Q: The target is Kelch-like protein 17 isoform X2 from Neoptera, possibly just one domain of it: MFVHLNGQLCDVTLRCGMDTIHAHRVVLASTSPYFHAMFNDDMVEKGQTEIGFQDIDAMALRHLVDFSYTGEIMITEENVQVLLPASSLLQISSVREACCKFLMRQLHPSNCLGIRSFAGE

The starting design is a 90-residue minibinder: MSVTIRIDFKGKISEYEEEIMRLFAEYILDALEQGDEEDVRILVNAFIKNIEQNFPGARVLSFTIEGNRLTIRMRTAEGYNELILEIEEQ

A model of the two together, with the target as the first chain:
């Protein structure tokens, strides 16, 4: 995670399990129609809007927030199975499509080497 | 106080894209007024990434902030272009 944000300057807090992520609503909305719609329906004034997630993996959420800031995301065999449903829920189409392409490439033996690098297999 | 953002751009901008641009401009100028250089840098970089993702082939050449005016110069598939966002006080 490259972005370390001062909590005083962020206007939303995302909660997922034991994890919290501080972010800017505009950045989340810029990549996610889900967040965009949520923030338009939320009439909460400035400050401490907290949003809880039950059905999203905490690491996947962190990667998607980082993607919203950087435009870059690492998809691995380890994270794709949680990243795909998370990106689908948040409607982050570019990541969802990348996850689908990653999974399709797993059907070619030459594509498996990078995936196995995280396993002491 | 009500804030009006004037957008000057040669090209198509969806209502969604326009709304995001207005929000980015508001956030960046607010961070600049509060003297938060870290937030300004983070938000400017995020806005640049958003622009380059929304306009196929676009590359941002410069991002200039002068008072309440943001000028983003870019090269697109159709050539040179400028996006100007200006906040007007009431």
């Amino acid at each position: 995670m490259f972005v370390h944000l001062n909590g005083q300057l962020c206007d939303v807090t995302l909660r997922c399990g034991m994890d919290t992520i501080h972010a800017h609503r505009v950045v989340l909305a810029s990549t996610s129609p889900y967040f965009h719609a949520m923030f338009n329906d939320d009439m909460v004034e400035k400050g401490q809007t907290e949003i809880g997630f039950q059905d999203i993996d905490a690491m996947a959420l962190r990667h998607l927030v980082d993607f919203s800031y950087t435009g870059e995301i690492m998809i691995t065999e380890e994270n794709v199975q949680v990243l795909l449903p998370a990106s689908s829920l948040l409607q982050i189409s570019s990541v969802r499509e990348a996850c689908c392409k990653f999974l399709m490439r797993q059907l070619h033996p030459s594509n498996c080497l990078g995936i196995r690098s995280f396993a002491g297999e | 106080m009500s804030v009006t953002i004037r957008i000057d751009f040669k090209g198509k901008i969806s209502e969604y894209e326009e709304e995001i641009m207005r929000l980015f401009a508001e956030y960046i100028l607010d961070a600049l007024e509060q003297g938060d250089e870290e937030d300004v840098r983070i938000l400017v970089n995020a806005f640049i990434k958003n622009i380059e993702q929304n306009f196929p082939g676009a590359r941002v050449l410069s991002f200039t902030i002068e008072g309440n005016r943001l000028t983003i110069r870019m090269r697109t598939a159709e050539g040179y272009n400028e996006l100007i966002l200006e906040i007007e006080e009431q």

Where do they meet?

A: Every structure and outcome here is computed, not measured. Two binder helices cover a helical patch of the target containing Val26, Val27, Ala29 and Ser30. The first also reaches the target's Asp11 and His36, and the second its Leu9, His24, Tyr69 and Thr70. Each step makes swaps in the baseline, the best binder so far.

Q: What is the net effect of swapping Tyr27 to Gln in the first helix and Ala46 to Ile in the second?

A: A large predicted loss in binding. Tyr27 hydrogen-bonds to target Asp11 and lies against target Val26, while Ala46 rests on target Val27. The variant cannot be placed reliably. Isoleucine may crowd a space suited to alanine, though either swap could be responsible.

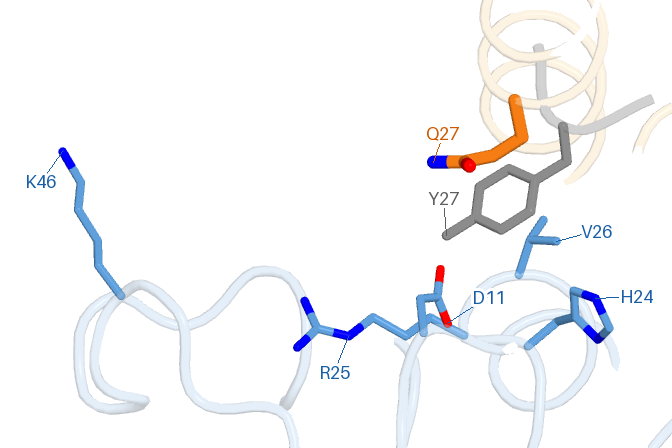
Tyr27 to Gln, with the old side chain gray, the new one orange, and target residues including Asp11 and Val26 blue. The close-ups each come from a single predicted structure, whose polar contacts are dashed; the text goes by what most predictions agree on, which may be fewer bonds.

Q: What happens to affinity with Asp39 to Tyr and Asn50 to Leu, both in the second helix?

A: Predicted affinity falls sharply, and no dependable pose emerges. Asp39 hydrogen-bonds to target His24, and Asn50 to the backbone of target Ser30. Tyrosine is much bulkier than aspartate and leucine's side chain cannot hydrogen-bond, so both links are probably at risk.

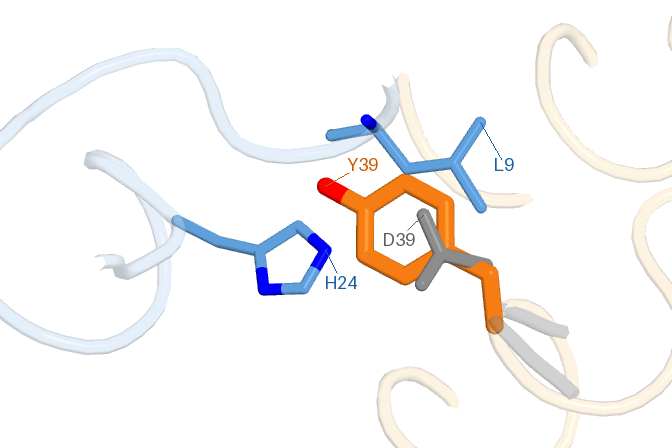
Asp39 to Tyr, laid onto the baseline pose, beside target Leu9 and His24.

Q: Would Tyr27 to Met with Ala46 to Met bind any differently?

A: Yes, far more weakly in the prediction, with the binder's position uncertain. Methionine is flexible, but it lacks the hydroxyl that Tyr27 offers target Asp11, and needs much more room than alanine beside target Val27.

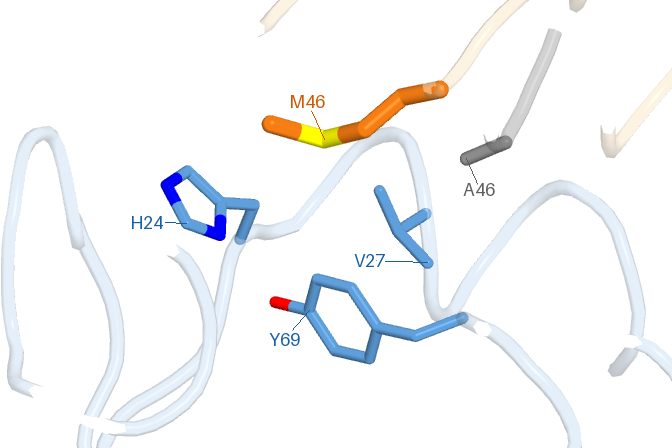
Ala46 to Met near target His24, Val27 and Tyr69.

Q: Do Asp39 to Asn and Ala46 to Leu tend to improve or spoil binding?

A: They are predicted to spoil it badly, leaving no trustworthy pose. Asparagine keeps aspartate's shape but drops its charge beside target His24. This is also another failure with a larger residue at binder position 46, which suggests crowding without proving it.

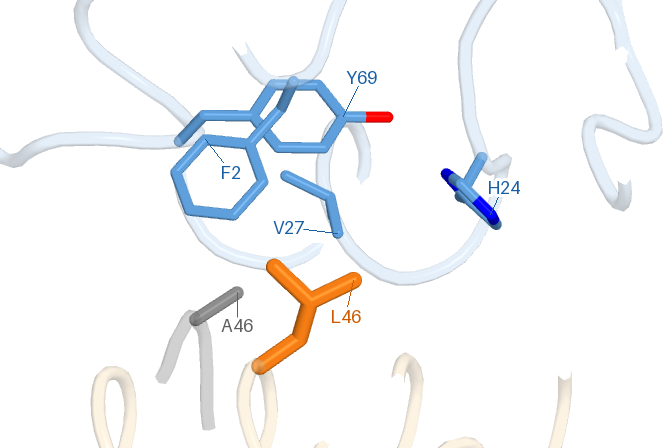
Ala46 to Leu near target His24, Val27 and Tyr69.

Q: Is the binder improved by Tyr27 to Phe with Gln53 to Arg, in the second helix?

A: It appears not; predicted binding is about the same, so the baseline stays. Phe27 keeps the contact with target Val26 but loses the bond to target Asp11. Gln53 only grazes target Phe67 and Gly71, whereas Arg53 hydrogen-bonds to target Ser30. The pose shifts and the binder's Asn50 loses its own bond there, so gains and losses may cancel.

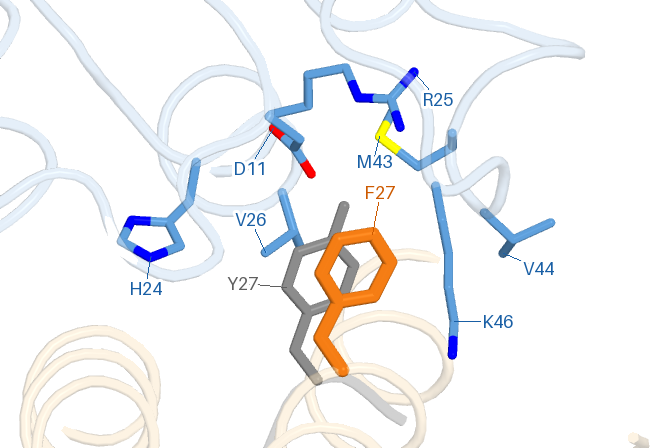
Tyr27 to Phe near target Asp11, His24 and Val26.

Q: Which direction does binding move with Ile20 to Ser in the first helix and Ile42 to Leu in the second?

A: Steeply downward, as modelled. Ile20 sits against target Ala29 and Ser30, while the small, polar serine hardly reaches the surface. Leu42 keeps isoleucine's contact with target Tyr69 but loses target Leu5. Reduced hydrophobic packing is a plausible cause.

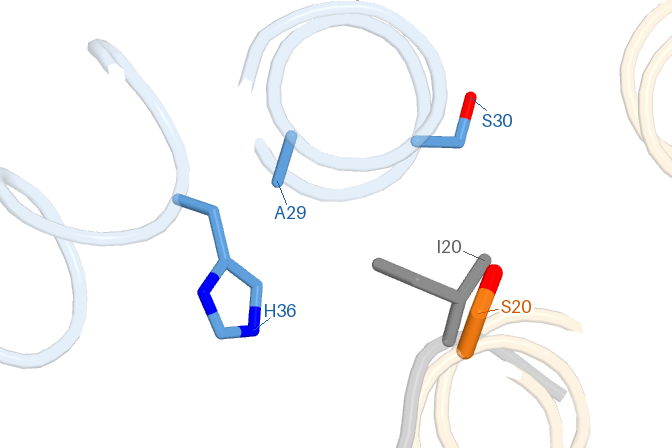
Ile20 to Ser near target Ala29, Ser30 and His36.

Q: What is the net effect of Phe24 to Val in the first helix and Lys49 to Gln in the second?

A: A large computed loss, with no convincing placement. Phe24 covers target Val26, Val27 and Ser30 in the middle of the site, and valine is probably too small to do the same. Lys49's contact with target Thr70 could matter too.

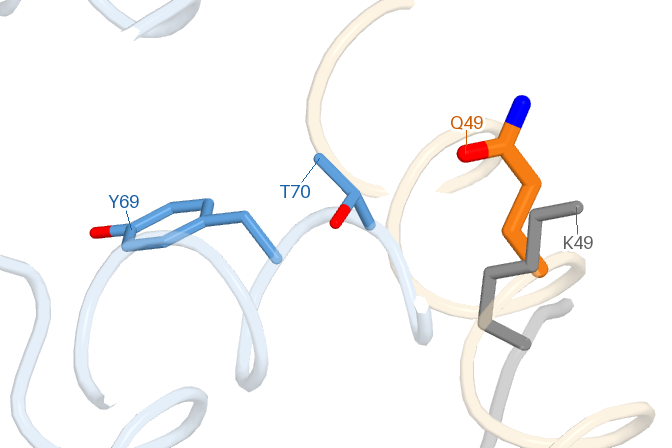
Lys49 to Gln, laid onto the baseline pose, beside target Tyr69 and Thr70.

Q: What happens to affinity with Tyr27 to Asp and Gln53 to Asn?

A: Predicted affinity rises, and this becomes the baseline. Asp27 still touches target Val26, but the hydrogen bond to target Asp11 gives way to two negative charges close together, which is normally unfavorable. Asn53, like the glutamine, just brushes target Phe67 and Gly71. These contacts do not explain the gain.

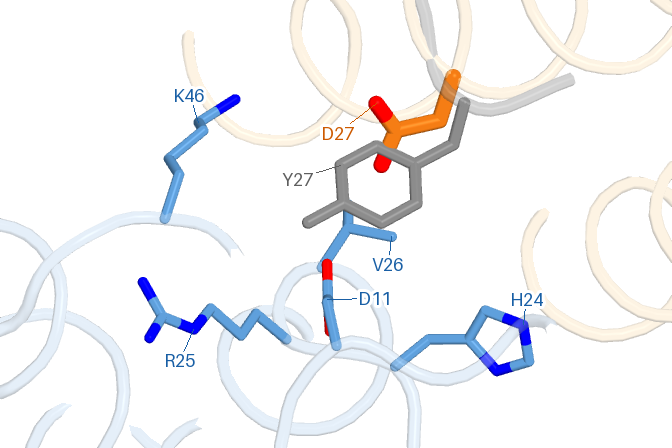
Tyr27 to Asp near target Asp11, Arg25 and Val26.

Q: Would Tyr16 to His, in the first helix, with Ile42 to Leu bind any differently?

A: Yes, more weakly by prediction. Tyr16 hydrogen-bonds to the backbone of target Ala29 and lies against target Pro33 and His36; the shorter histidine keeps only the His36 contact. Leu42 loses firm contact with target Leu5 and Tyr69. The binder's Asn45 gains a bond to the backbone of that tyrosine, apparently too little to compensate.

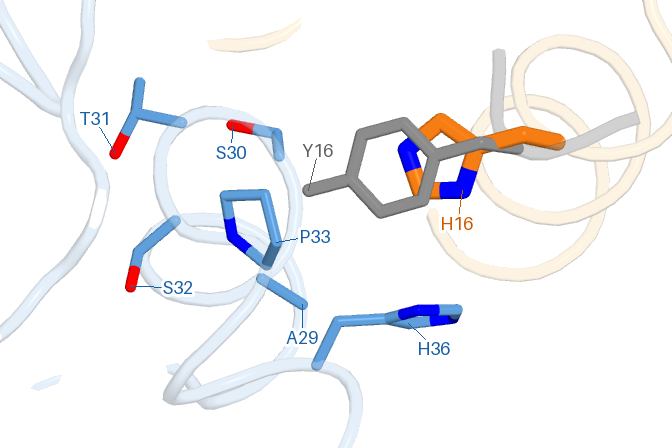
Tyr16 to His near target Ala29, Pro33 and His36.

Q: Do Leu43 to Met and Asn50 to Gln, both in the second helix, tend to improve or spoil binding?

A: They are expected to spoil it badly. Met43 still meets target His24. Gln50 still touches target Ser30 but loses the backbone hydrogen bond, perhaps because the extra carbon misplaces its amide. The binder's Leu23 also comes away from target Val26.

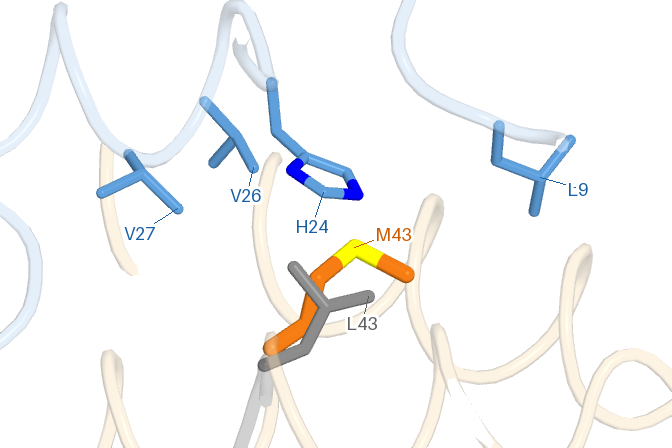
Leu43 to Met near target His24, Val26 and Val27.

Q: Is the binder improved by Glu19 to Lys, in the first helix, with Leu43 to Met?

A: It appears not; predicted binding worsens greatly, and the pose is unresolved. In this baseline Glu19 hydrogen-bonds to target Asn40, and lysine reverses its charge. Met43 features in both this loss and the previous one, so leucine's branched shape may suit target His24 better.

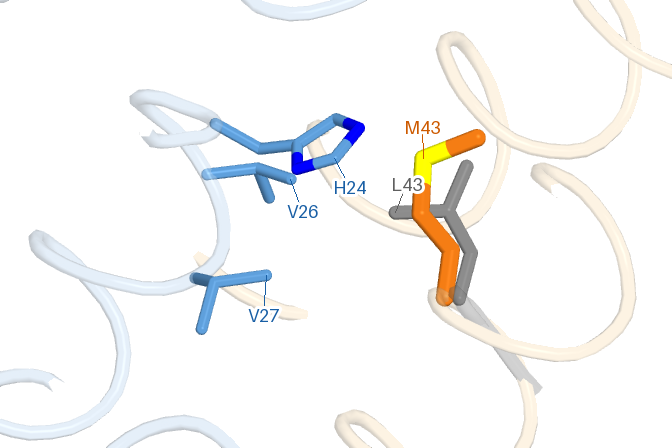
Leu43 to Met beside target His24, Val26 and Val27.

Q: Which direction does binding move with Tyr16 to Ala and Ile20 to Tyr?

A: Far downward in the prediction, with no reliable pose. Alanine is too short to reproduce Tyr16's contacts with target Ala29, Pro33 and His36. One helical turn along, tyrosine may be too large for isoleucine's place against target Ala29 and Ser30.

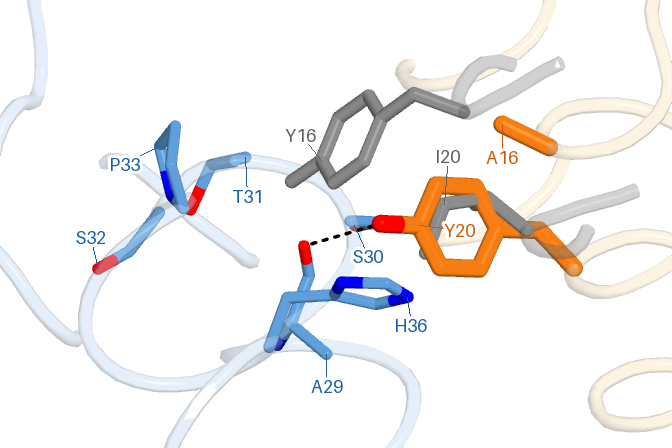
Tyr16 to Ala and Ile20 to Tyr near target Ala29, Ser30, Pro33 and His36.

Q: What is the net effect of Tyr16 to Arg with Asp36 to Ser, in the loop between the helices?

A: A predicted gain, and both swaps enter the baseline. Arg16 keeps tyrosine's contacts and adds a hydrogen bond to the backbone of target Ser30. Its long chain can lie along the surface while its tip donates to backbone carbonyls, which may explain the gain. Ser36 touches target Leu9 as the aspartate did. The binder's Ile20 also gains contact with target His36, and its Gln34 with target Leu9, so the credit cannot be assigned to one swap.

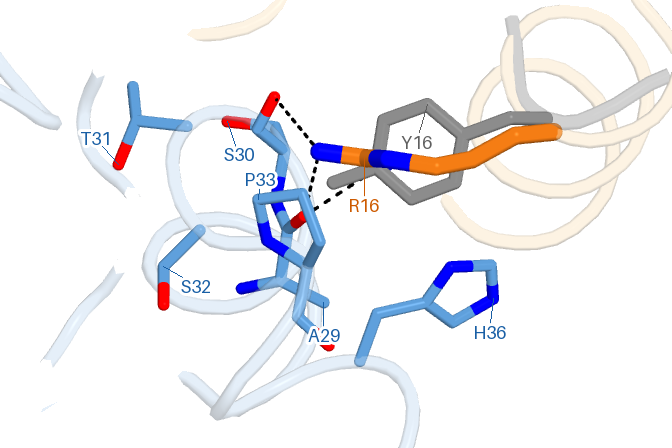
Tyr16 to Arg near target Ala29, Ser30, Pro33 and His36.

Q: What happens to affinity with Arg16 to Phe and Phe24 to Gln?

A: Computed affinity falls sharply, and the binder has no clear placement. Phenylalanine cannot make Arg16's hydrogen bonds, and glutamine puts a polar group where a ring covers target Val26 and Val27. Either could be costly.

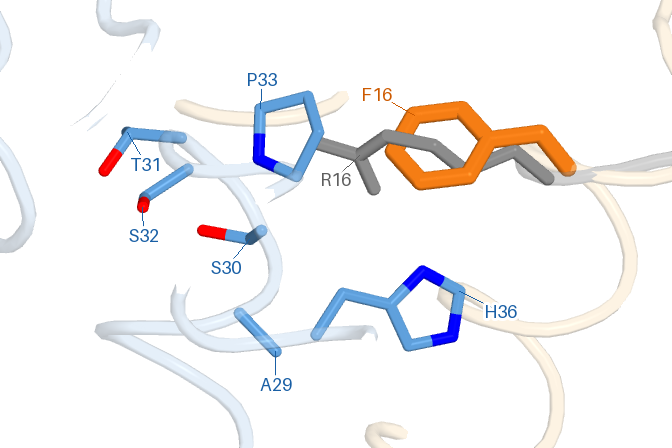
Arg16 to Phe, laid onto the baseline pose, near target Ala29, Ser30 and His36.

Q: Would Arg16 to Ser with Asn50 to Ser bind any differently?

A: Yes, more weakly, as modelled. Ser16 only skims target His36 and Ser50 only skims target Ser30. Their bonds to the target backbone are gone, presumably because serine, though polar, is too short.

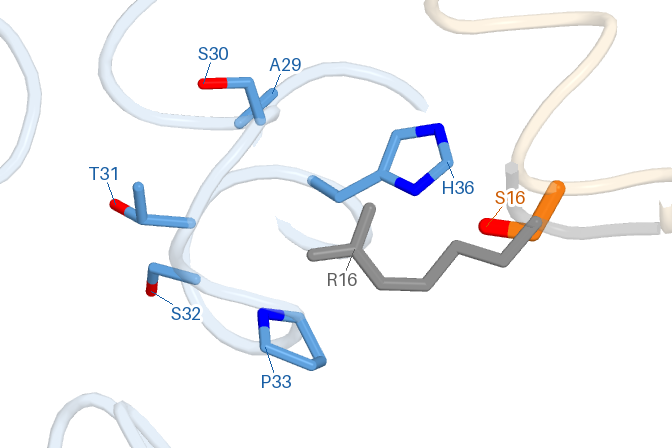
Arg16 to Ser near target Ala29, Ser30 and His36.

Q: Do Leu23 to Ile, in the first helix, and Phe24 to Val tend to improve or spoil binding?

A: They are predicted to spoil it severely, and no credible pose remains. Both original residues press on target Val26. The replacements are still hydrophobic, but they branch close to the backbone, which suits helices less and probably leaves that valine poorly covered.

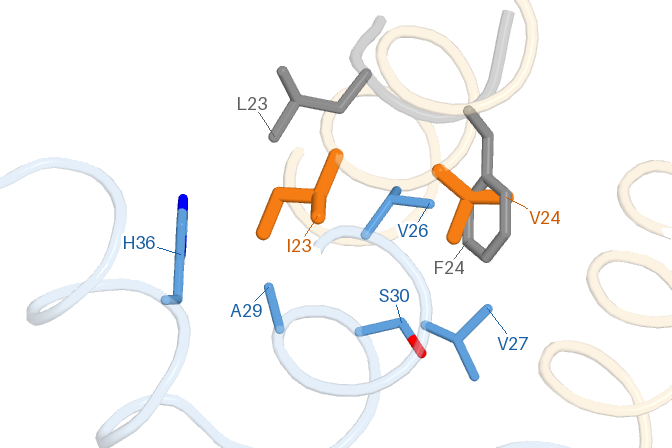
Leu23 to Ile and Phe24 to Val, laid onto the baseline pose, near target Val26, Val27 and Ser30.

Q: Is the binder improved by Glu38 to Phe and Asp39 to Gln, early in the second helix?

A: It appears not; predicted binding is far worse, and the pose is in doubt. Glu38 has no lasting target contact, whereas Asp39 now hydrogen-bonds to target His24 and the backbone of target Gln8 and Leu9. Losing its compact carboxylate is the likelier cause, consistent with the tyrosine and asparagine variants.

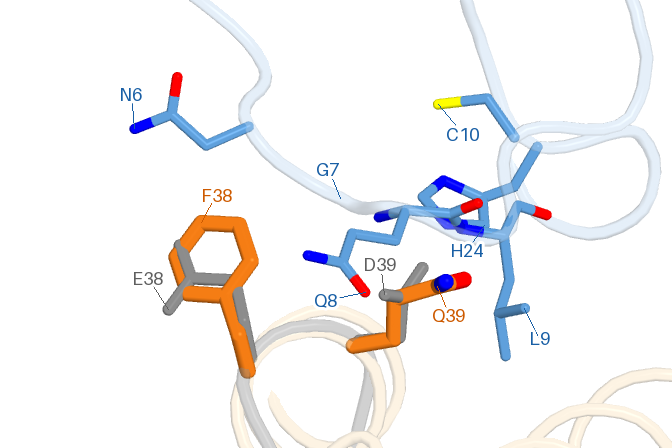
Glu38 to Phe and Asp39 to Gln, laid onto the baseline pose, near target Gln8, Leu9 and His24.

Q: Which direction does binding move with Arg16 to Glu and Ile42 to Tyr?

A: Downward, by prediction. Glu16 makes no steady contact, and its carboxylate cannot donate to backbone carbonyls. Tyr42 adds target Val3 and Leu5 to the Tyr69 contact, but the binder's Ile20 leaves target His36 and its Asn50 loses the backbone bond. The extra packing seems not to cover these losses.

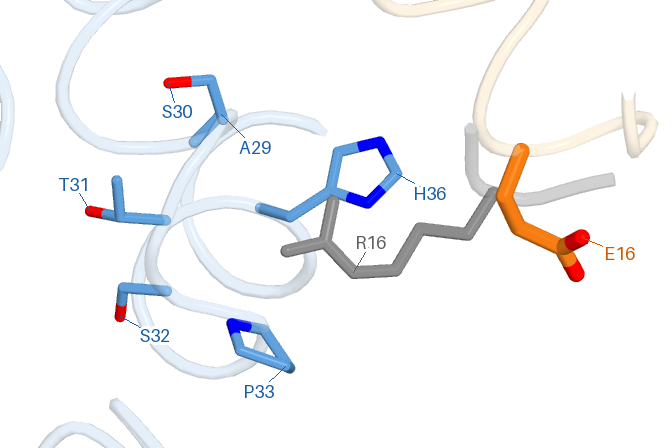
Arg16 to Glu near target Ala29, Ser30 and His36.

Q: What is the net effect of Asp27 to Leu and Gln34 to Phe, both in the first helix?

A: A large predicted loss. Leu27 removes the like charge beside target Asp11 but trades contact with target Val26 for His24. Phe34 leaves target Leu9 and scarcely reaches target Gln8. The binder's Ile20 and Ile42 gain contacts, yet its Arg16 loses target Pro33, its Ser36 loses target Leu9, and its Asp39 loses the bond to that leucine's backbone. The added hydrophobic bulk may unsettle the fit.

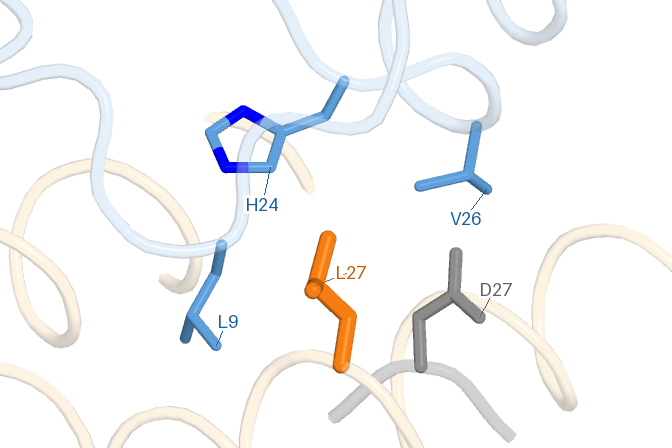
Asp27 to Leu near target Leu9, His24 and Val26.

Q: Which design comes out best overall?

A: The one carrying Tyr16 to Arg, Tyr27 to Asp, Asp36 to Ser and Gln53 to Asn. It has a confidently modelled interface and is predicted to bind far better than the start: MSVTIRIDFKGKISEREEEIMRLFAEDILDALEQGSEEDVRILVNAFIKNIENNFPGARVLSFTIEGNRLTIRMRTAEGYNELILEIEEQ

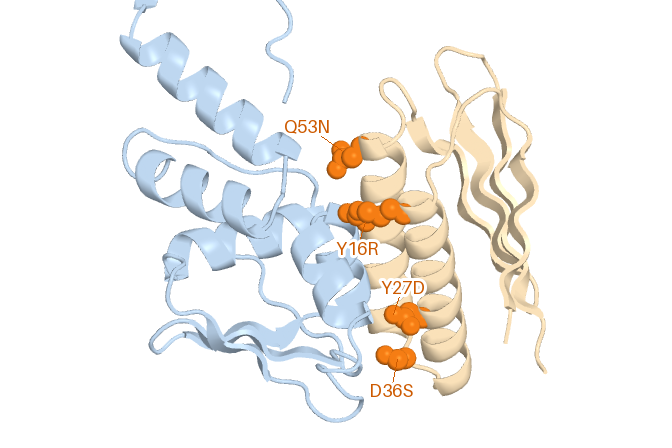
The final complex, with the target pale blue, the binder pale orange, and side chains that differ from the start as orange spheres.

Q: What does this target want from a binder?

A: The predictions favor a closely fitted hydrophobic center. The binder's Ile20, Leu23 and Phe24 cover target Val26, Val27, Ala29 and Ser30, while its small Ala46 meets target Val27, its Leu43 meets target His24, and its Ile42 meets target Tyr69.

Around that center, they favor polar side chains of the right reach: a long hydrogen-bond donor like Arg16 for the backbone of target Ala29 and Ser30, Asn50 for that same serine's backbone, and Asp39 for target His24 and the Gln8–Leu9 loop. Binder position 27 does not need a bond to target Asp11, and the best design has aspartate there.

They disfavor enlarging the binder's Ala46, shrinking its Phe24, replacing its Asp39, or putting a short or acidic residue at its position 16. Even conservative swaps, such as Leu43 to Met, appear in large predicted losses. Because every step pairs two swaps, these preferences for individual positions remain inferences.